# Pairing a Minibinder with a Strand of an Lrp/AsnC-Family Regulator

The surface covered here is a mostly greasy sheet with charged residues at its margins. It belongs to an Lrp/AsnC family transcriptional regulator from Thermoprotei, and the binder is a 78-residue minibinder. Every structure and every ranking below comes from computation; nobody has measured whether these proteins bind.

Target sequence: MRPEETEPFIKIAAASFIVSTPSGGDKIVAYVILVVEVGREYEVLRKLLEMDVVSEAHVVYGEFDVITKLEVGNLEELEEAVMNIRRIPGVIRSSTLISA

Starting binder: GYVLLAKDENNRTYIGFAESLSEAEVLAEIARSIKGRPVEIYIKEVSDETMRELREILRSGKSPREVYREMFELVFLQ

Predicted structure:
Amino acid sequence: MRPEETEPFIKIAAASFIVSTPSGGDKIVAYVILVVEVGREYEVLRKLLEMDVVSEAHVVYGEFDVITKLEVGNLEELEEAVMNIRRIPGVIRSSTLISA
Amino acid sequence: GYVLLAKDENNRTYIGFAESLSEAEVLAEIARSIKGRPVEIYIKEVSDETMRELREILRSGKSPREVYREMFELVFLQ
């Protein structure tokens, strides 16, 4: 059962997201959380899923609105990807965790 | 802004950037959820000038390990 509310859904989604998609080869993995304009969450999600570097993306409930996992070849590619994400219409701000 | 630096028992490094403490704590929770156990997590608020220096290190073309080391020295060592 998947209730639509609350912080437990975010934790479950994040844990599943991390465990089910292990890093392959020499890729850099990053997690970006986004705050987006009300009502534009799925529009932003679609744009994220069009990006080759995005391996997963989810709309969530809680302190932020979208979480996405990126896989890139180097930190320069990551910087470019984050800049492109911030330019998606509806994205208010982002925070990034880089796992290398 | 806030910087998060962490390293686990398997020498995996984590580097986070957040605009608020609550977002930094979410990043820390994500880091704790990744396989391999983080051994230490460091979060510190830094000035805009320091944040610019950190982003320059990130764009330097250096390896993630070298980037982590330089950021840690800049923010947490004297």

The binder lays its second strand along the target strand running from R93 to A100. Binder residues T13, I15 and F17 pair through their backbones with target A100, I98 and T96. Binder helix 1 covers target I33, Y31, E63, F64 and L97, and E23 on that helix forms a salt bridge with target R93. Helices 2 and 3 rest on target L75, with binder R59 bridging to target E79. Each design below changes the working design, meaning the best one so far.

## L58V

L58 sits on binder helix 2 and packs against target L75 and I98. Valine is also nonpolar but shorter. This design ranks about level with the starting binder, which remains the working design. V58 still covers L75 but no longer reaches I98, probably because it is smaller; that loss seems to cost little here.

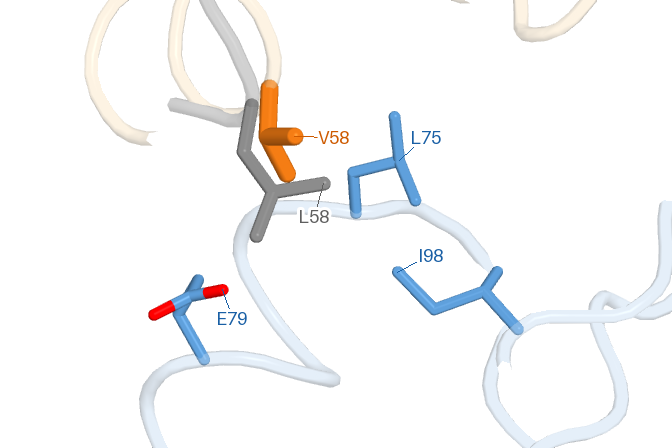
L58V on the binder, with target residues L75, E79 and I98 in blue, the old side chain in gray and the new one in orange. Here and below, any dashes link polar atoms that lie close in one sampled model; the text counts only contacts that most of the models share.

## L4R

L4, on binder strand 1, only grazes target L97. The substitution puts a long, positively charged side chain there. It is predicted to diminish binding severely, and the working design stands. The model no longer gives a trustworthy placement, so there are no new contacts to read. A likely reason is that a charge is poorly suited to a spot beside a leucine.

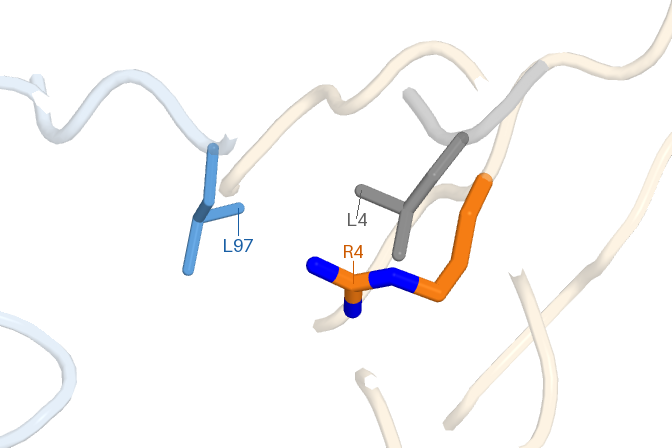
L4R on the binder, with target residue L97.

## R12W

R12 lies at the start of binder strand 2 and hydrogen-bonds to target S99. Tryptophan replaces a flexible, charged chain with a broad aromatic one. The design ranks far lower and is set aside. Its pose is too uncertain to interpret, though the bulk of tryptophan may be hard to fit beside the paired strands.

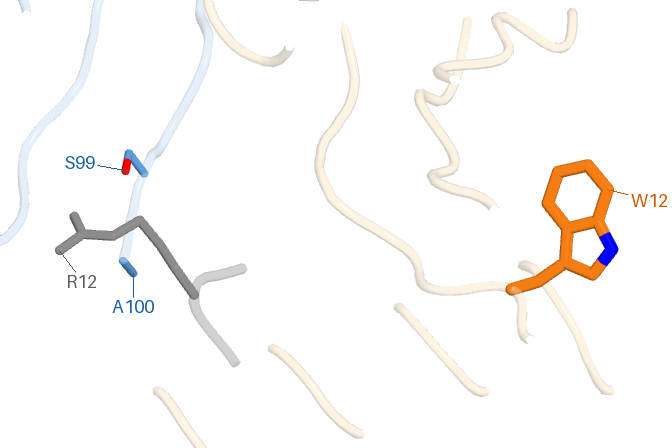
R12W, laid onto the earlier design's pose, with target residues S99 and A100.

## I30N

I30, on binder helix 1, packs against target Y31 and L97. Asparagine is polar and gives up most of that greasy surface. Binding is predicted to diminish sharply, so the starting binder is still the working design. No reliable pose emerges; burying a polar amide among nonpolar neighbors is the probable problem.

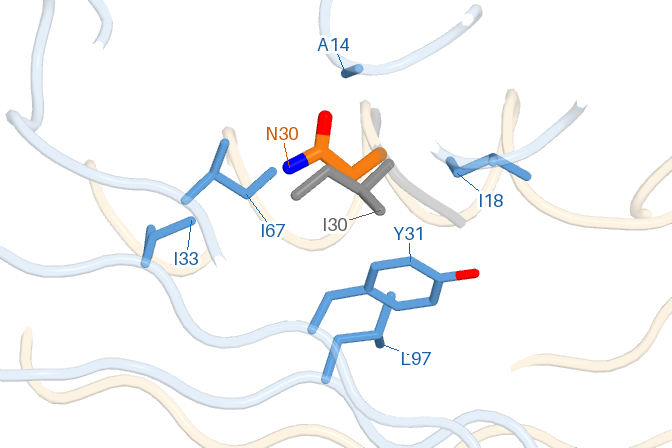
I30N, laid onto the earlier design's pose, with target residues A14, I18, Y31, I33, I67 and L97.

## F17L

F17 is the last of the three pairing residues on binder strand 2, joined to target T96 backbone to backbone. Leucine keeps the side chain nonpolar but removes the aromatic ring. This substitution is predicted to boost binding by a large margin, and it becomes the working design. The pairing with T96 survives, binder E19 gains a backbone hydrogen bond to target S95, and R12 loses its bond to S99. The smaller side chain may let the strands settle together more easily.

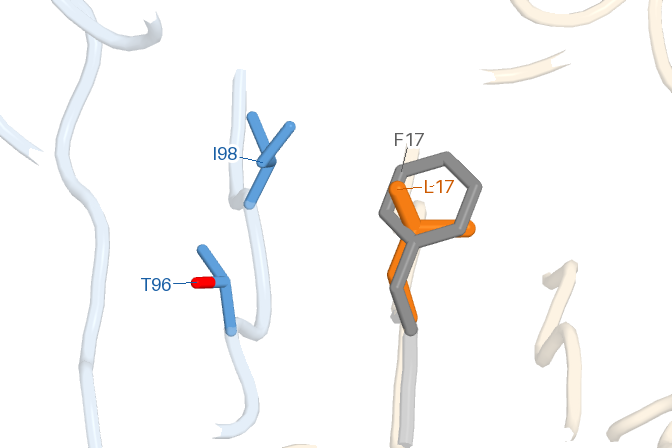
F17L on the binder, with target residues T96 and I98.

## E23K

E23, on binder helix 1, packs on target I33 and R93, forms a salt bridge with R93 and hydrogen-bonds to S95. Lysine reverses its charge. The result ranks far lower, leaving the F17L design in place. The binder adopts a different pose, in which K23 packs on target Y42 instead. Like charges at K23 and R93 would repel, which plausibly disfavors the original arrangement.

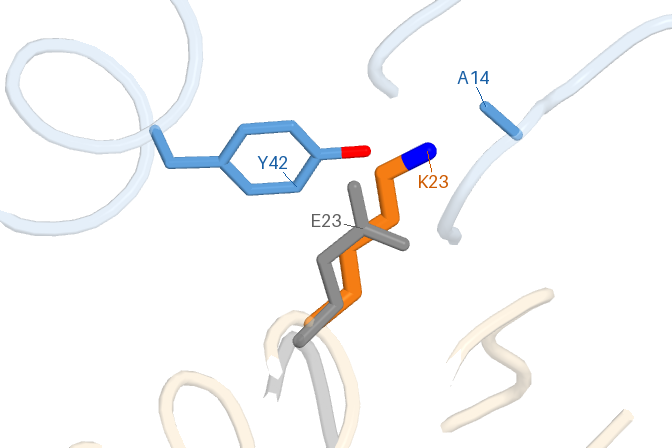
E23K in its new pose, with the old binder laid onto it and target residues A14 and Y42.

## K35F

K35 sits in a binder loop and has no steady contact with the target. Phenylalanine swaps its charge for a large aromatic ring. Despite that distance from the interface, the design ranks far lower and is not kept. F35 finds no steady partner either, while binder S22 picks up a hydrogen bond to target E63. An exposed greasy ring may be unfavorable, but the contacts do not account for the size of the drop.

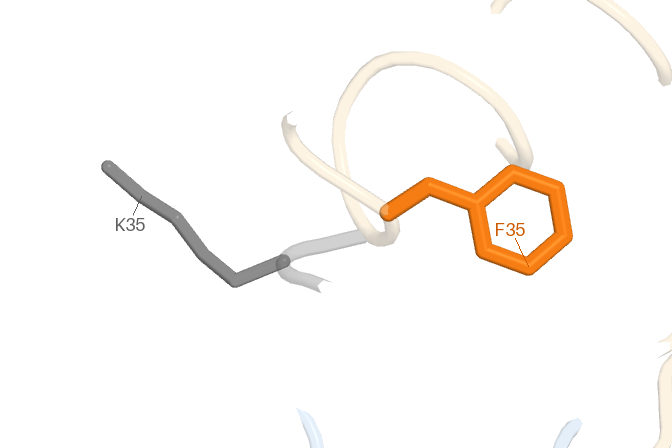
K35F on the binder, with no target residue close enough to be drawn.

## I15L

I15 is the middle pairing residue of binder strand 2, bonded backbone to backbone with target I98 and packed against its side chain. Leucine has the same number of carbons, branched differently. Predicted binding diminishes greatly, and I15 is retained. L15 shows the same pairing and the same packing on I98, so the contacts leave this result unexplained.

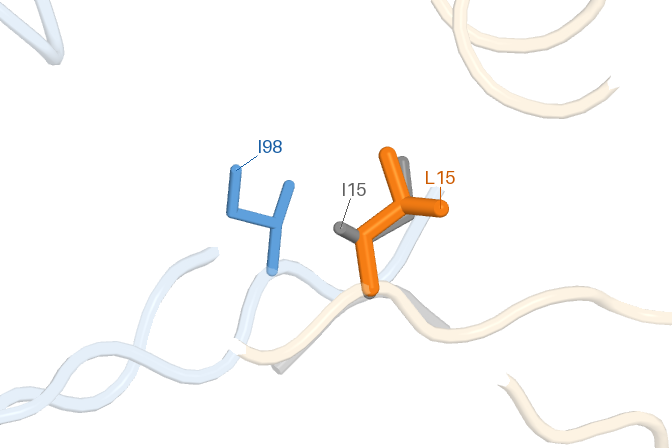
I15L on the binder, with target residue I98.

## A18G with L58K

Two substitutions arrive together. A18, at the end of binder strand 2, lightly brushes target S95, while L58 on helix 2 now packs on target L75, E79 and I98. The pair ranks far lower, so neither is carried forward. No dependable pose is available, and the two effects cannot be separated. Lysine's charge near L75 and I98 is one plausible cause; glycine's added backbone freedom is another.

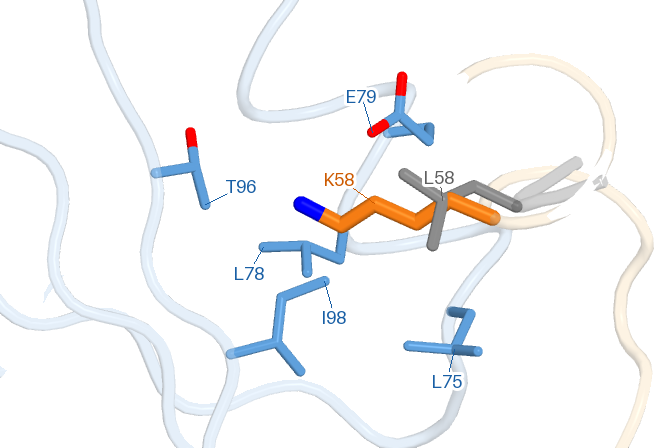
L58K, laid onto the earlier design's pose, with target residues L75, L78, E79, T96 and I98.

## I34S

I34, in the loop after binder helix 1, packs on target V19 and Y31. Serine is smaller and polar. The change leaves the predicted ranking essentially where it was, and the working design keeps I34. S34 merely skims target I18, while R12 recovers its hydrogen bond to S99. The greasy contacts at this loop seem to matter less than those made by the helix.

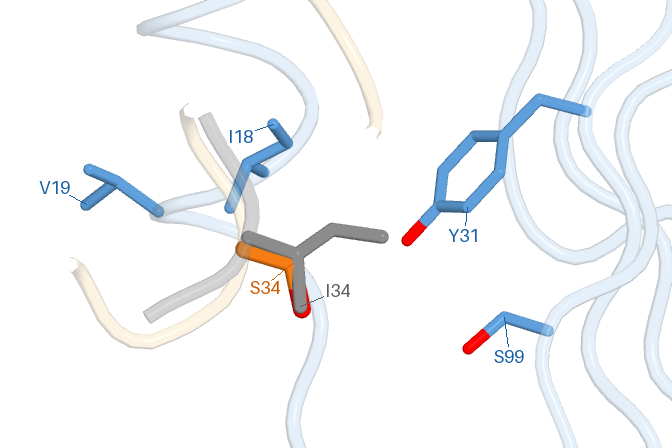
I34S on the binder, with target residues I18, V19, Y31 and S99.

## E19D

E19 sits in the loop after binder strand 2. It forms a salt bridge with target R86, packs on R93 and hydrogen-bonds to S95 through its backbone. Aspartate carries the same charge on a shorter side chain. Binding is predicted to diminish markedly, and E19 stays. D19 holds none of those contacts steadily, although R12 again bonds to S99. The shorter acid probably cannot reach the arginines as well.

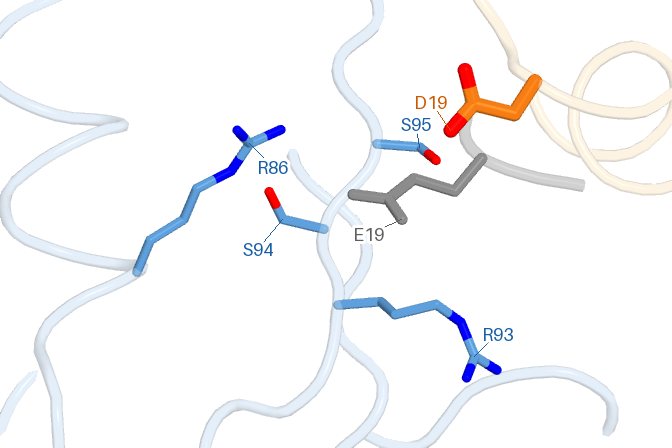
E19D on the binder, with target residues R86, R93, S94 and S95.

## E23D with I43L

E23 returns, this time shortened to aspartate; it still packs on target I33 and R93, with its salt bridge to R93 and hydrogen bond to S95. I43, on binder strand 3, has no steady target contact and becomes leucine. Together they rank higher, and both enter the working design. D23 keeps the salt bridge and the hydrogen bond, and packs on I33 and S95. Retaining the negative charge fits the result, but I43L may share the credit.

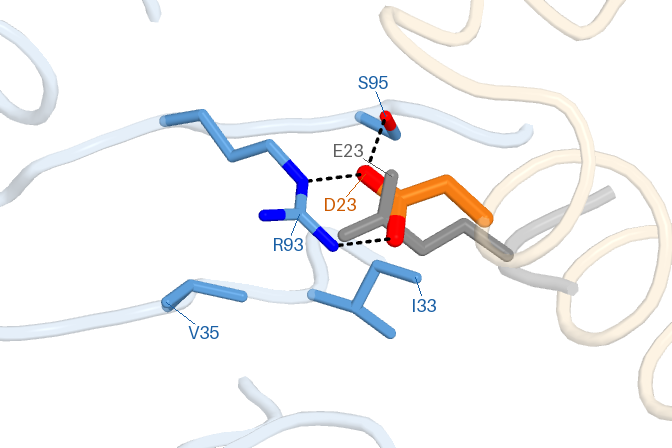
E23D on the binder, with target residues I33, V35, R93 and S95.

## R55E

R55, on binder helix 2, lies near target R86, a pairing of like charges. Glutamate turns the binder's side of it negative. The design nonetheless ranks far lower and goes no further. E55 makes no steady target contact, though binder Y14 now packs on target L97. Removing one repulsion evidently isn't enough; the acidic E79 nearby may create another.

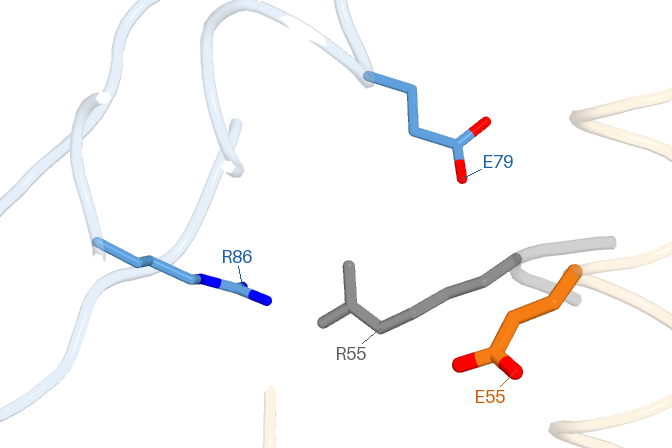
R55E on the binder, with target residues E79 and R86.

## V26S

V26, on binder helix 1, packs against target I33, E63 and F64. Serine is smaller and polar. This change is predicted to diminish binding heavily, and valine is retained. S26 touches only F64, while binder E29 begins to pack on target K11. Lost nonpolar contact, particularly with I33, is the likely cost.

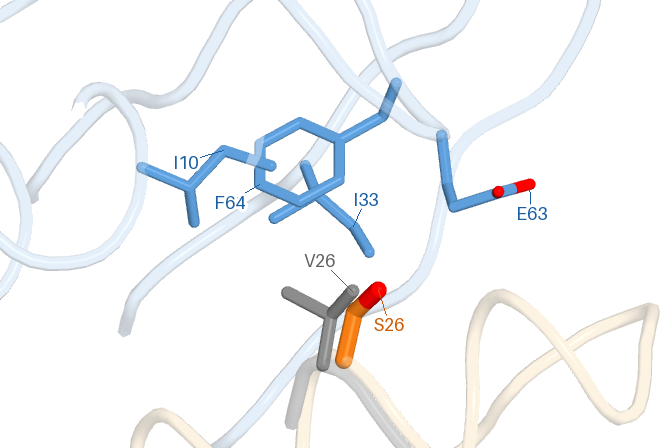
V26S on the binder, with target residues I10, I33, E63 and F64.

## R55H

R55 is changed again, from the same starting point near target R86, but now to histidine, which is smaller and usually less positively charged. The substitution is predicted to boost binding, and it joins the working design. H55 forms a hydrogen bond with target E79. Easing the repulsion from R86 while gaining a polar partner would explain the improvement.

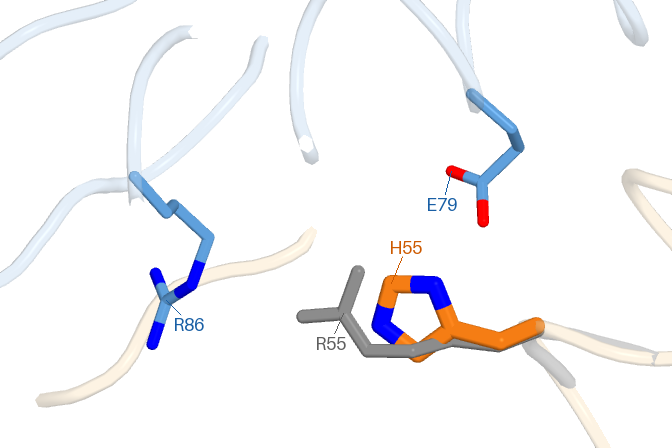
R55H on the binder, with target residues E79 and R86.

## L58V with G61S

L58, now packing on target L75 and E79, is again shortened to valine. Alongside it, G61, in the loop between binder helices 2 and 3, becomes serine; its backbone hydrogen-bonds to target E76. The combination ranks far lower and is dropped. V58 keeps both contacts, and S61 even adds a side-chain hydrogen bond to E76, so the contacts do not explain the loss. Nor can it be assigned to either substitution.

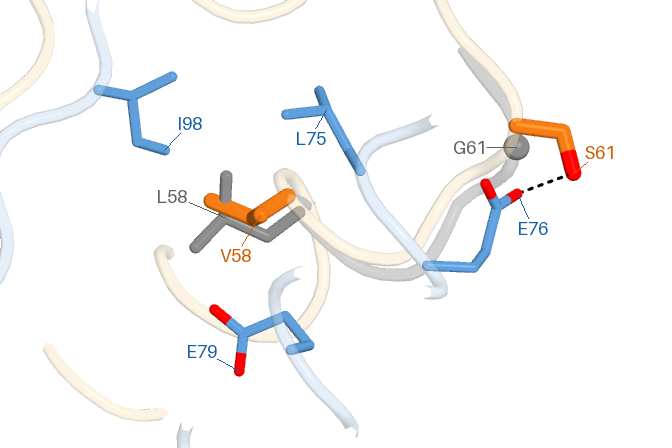
L58V and G61S on the binder, with target residues L75, E76, E79 and I98.

## P64V with R69E

P64, on binder helix 3, packs on target I28, L75 and A100. It becomes valine while R69, further along the helix and without steady target contact, becomes glutamate. The pair ranks lower, and the working design is unchanged. V64 preserves all three contacts and E69 adds none, so the cause remains open.

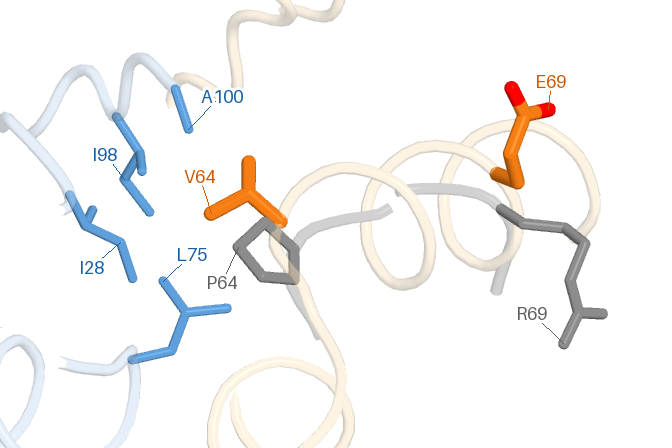
P64V and R69E on the binder, with target residues I28, L75, I98 and A100.

## A28Y

A28 lies on binder helix 1 but has no steady target contact. Tyrosine replaces its tiny side chain with a large aromatic one. The design ranks far lower, and A28 remains. Y28 does not reach the target steadily, while H55 now packs on target E79. The added bulk may disturb the binder itself, though the contacts cannot show that.

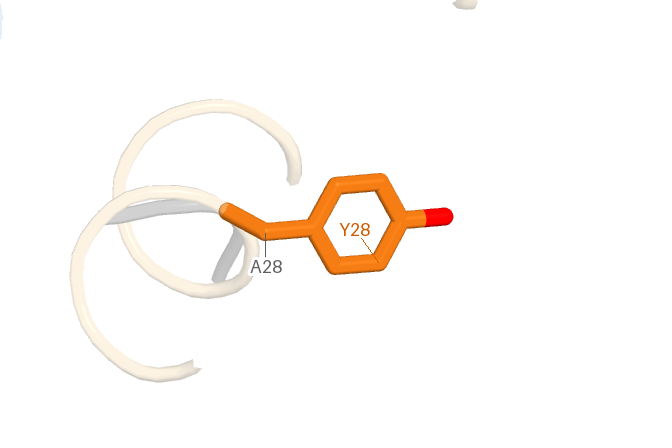
A28Y on the binder, with no target residue close enough to be drawn.

## The final design

The best design carries F17L, E23D, I43L and R55H, and ranks far higher than the starting binder. Its modelled interface is confident.

Final binder: GYVLLAKDENNRTYIGLAESLSDAEVLAEIARSIKGRPVEIYLKEVSDETMRELHEILRSGKSPREVYREMFELVFLQ

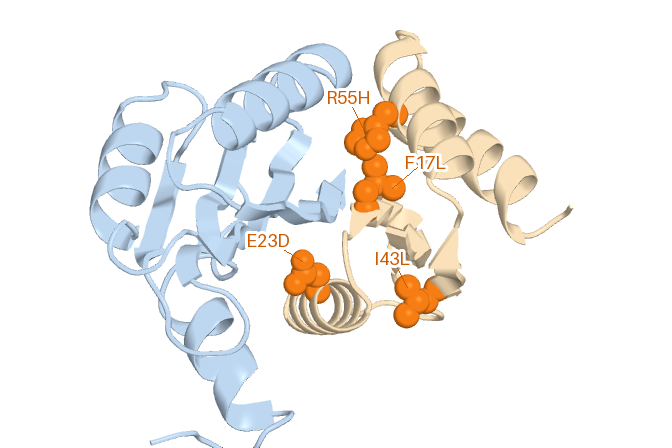
The whole final complex, with the target in pale blue, the binder in pale orange and the side chains that differ from the start as orange spheres.

## What this target wants from a binder

The predictions favor a binder strand paired with target T96, I98 and A100. Side-chain choice there is specific: leucine helps at position 17 but hurts at 15, where isoleucine is preferred. At position 12, keep arginine rather than tryptophan, though its bond to S99 seems dispensable.

Helix 1 should present nonpolar side chains at 26 and 30 to I33, F64, Y31 and L97; serine or asparagine there is costly. Position 34 is more forgiving.

Near R86 and R93, the binder needs acids of suitable length: glutamate at 19, and a negative charge at 23, where aspartate looks good, albeit tested with I43L. Histidine suits position 55, facing E79, better than arginine or glutamate.

Over L75, leucine at 58 and proline at 64 are the safer choices, though some of that evidence comes from paired substitutions. Finally, avoid a charge at position 4 and large aromatics at 28 and 35: even residues without steady target contact can lower the predicted ranking.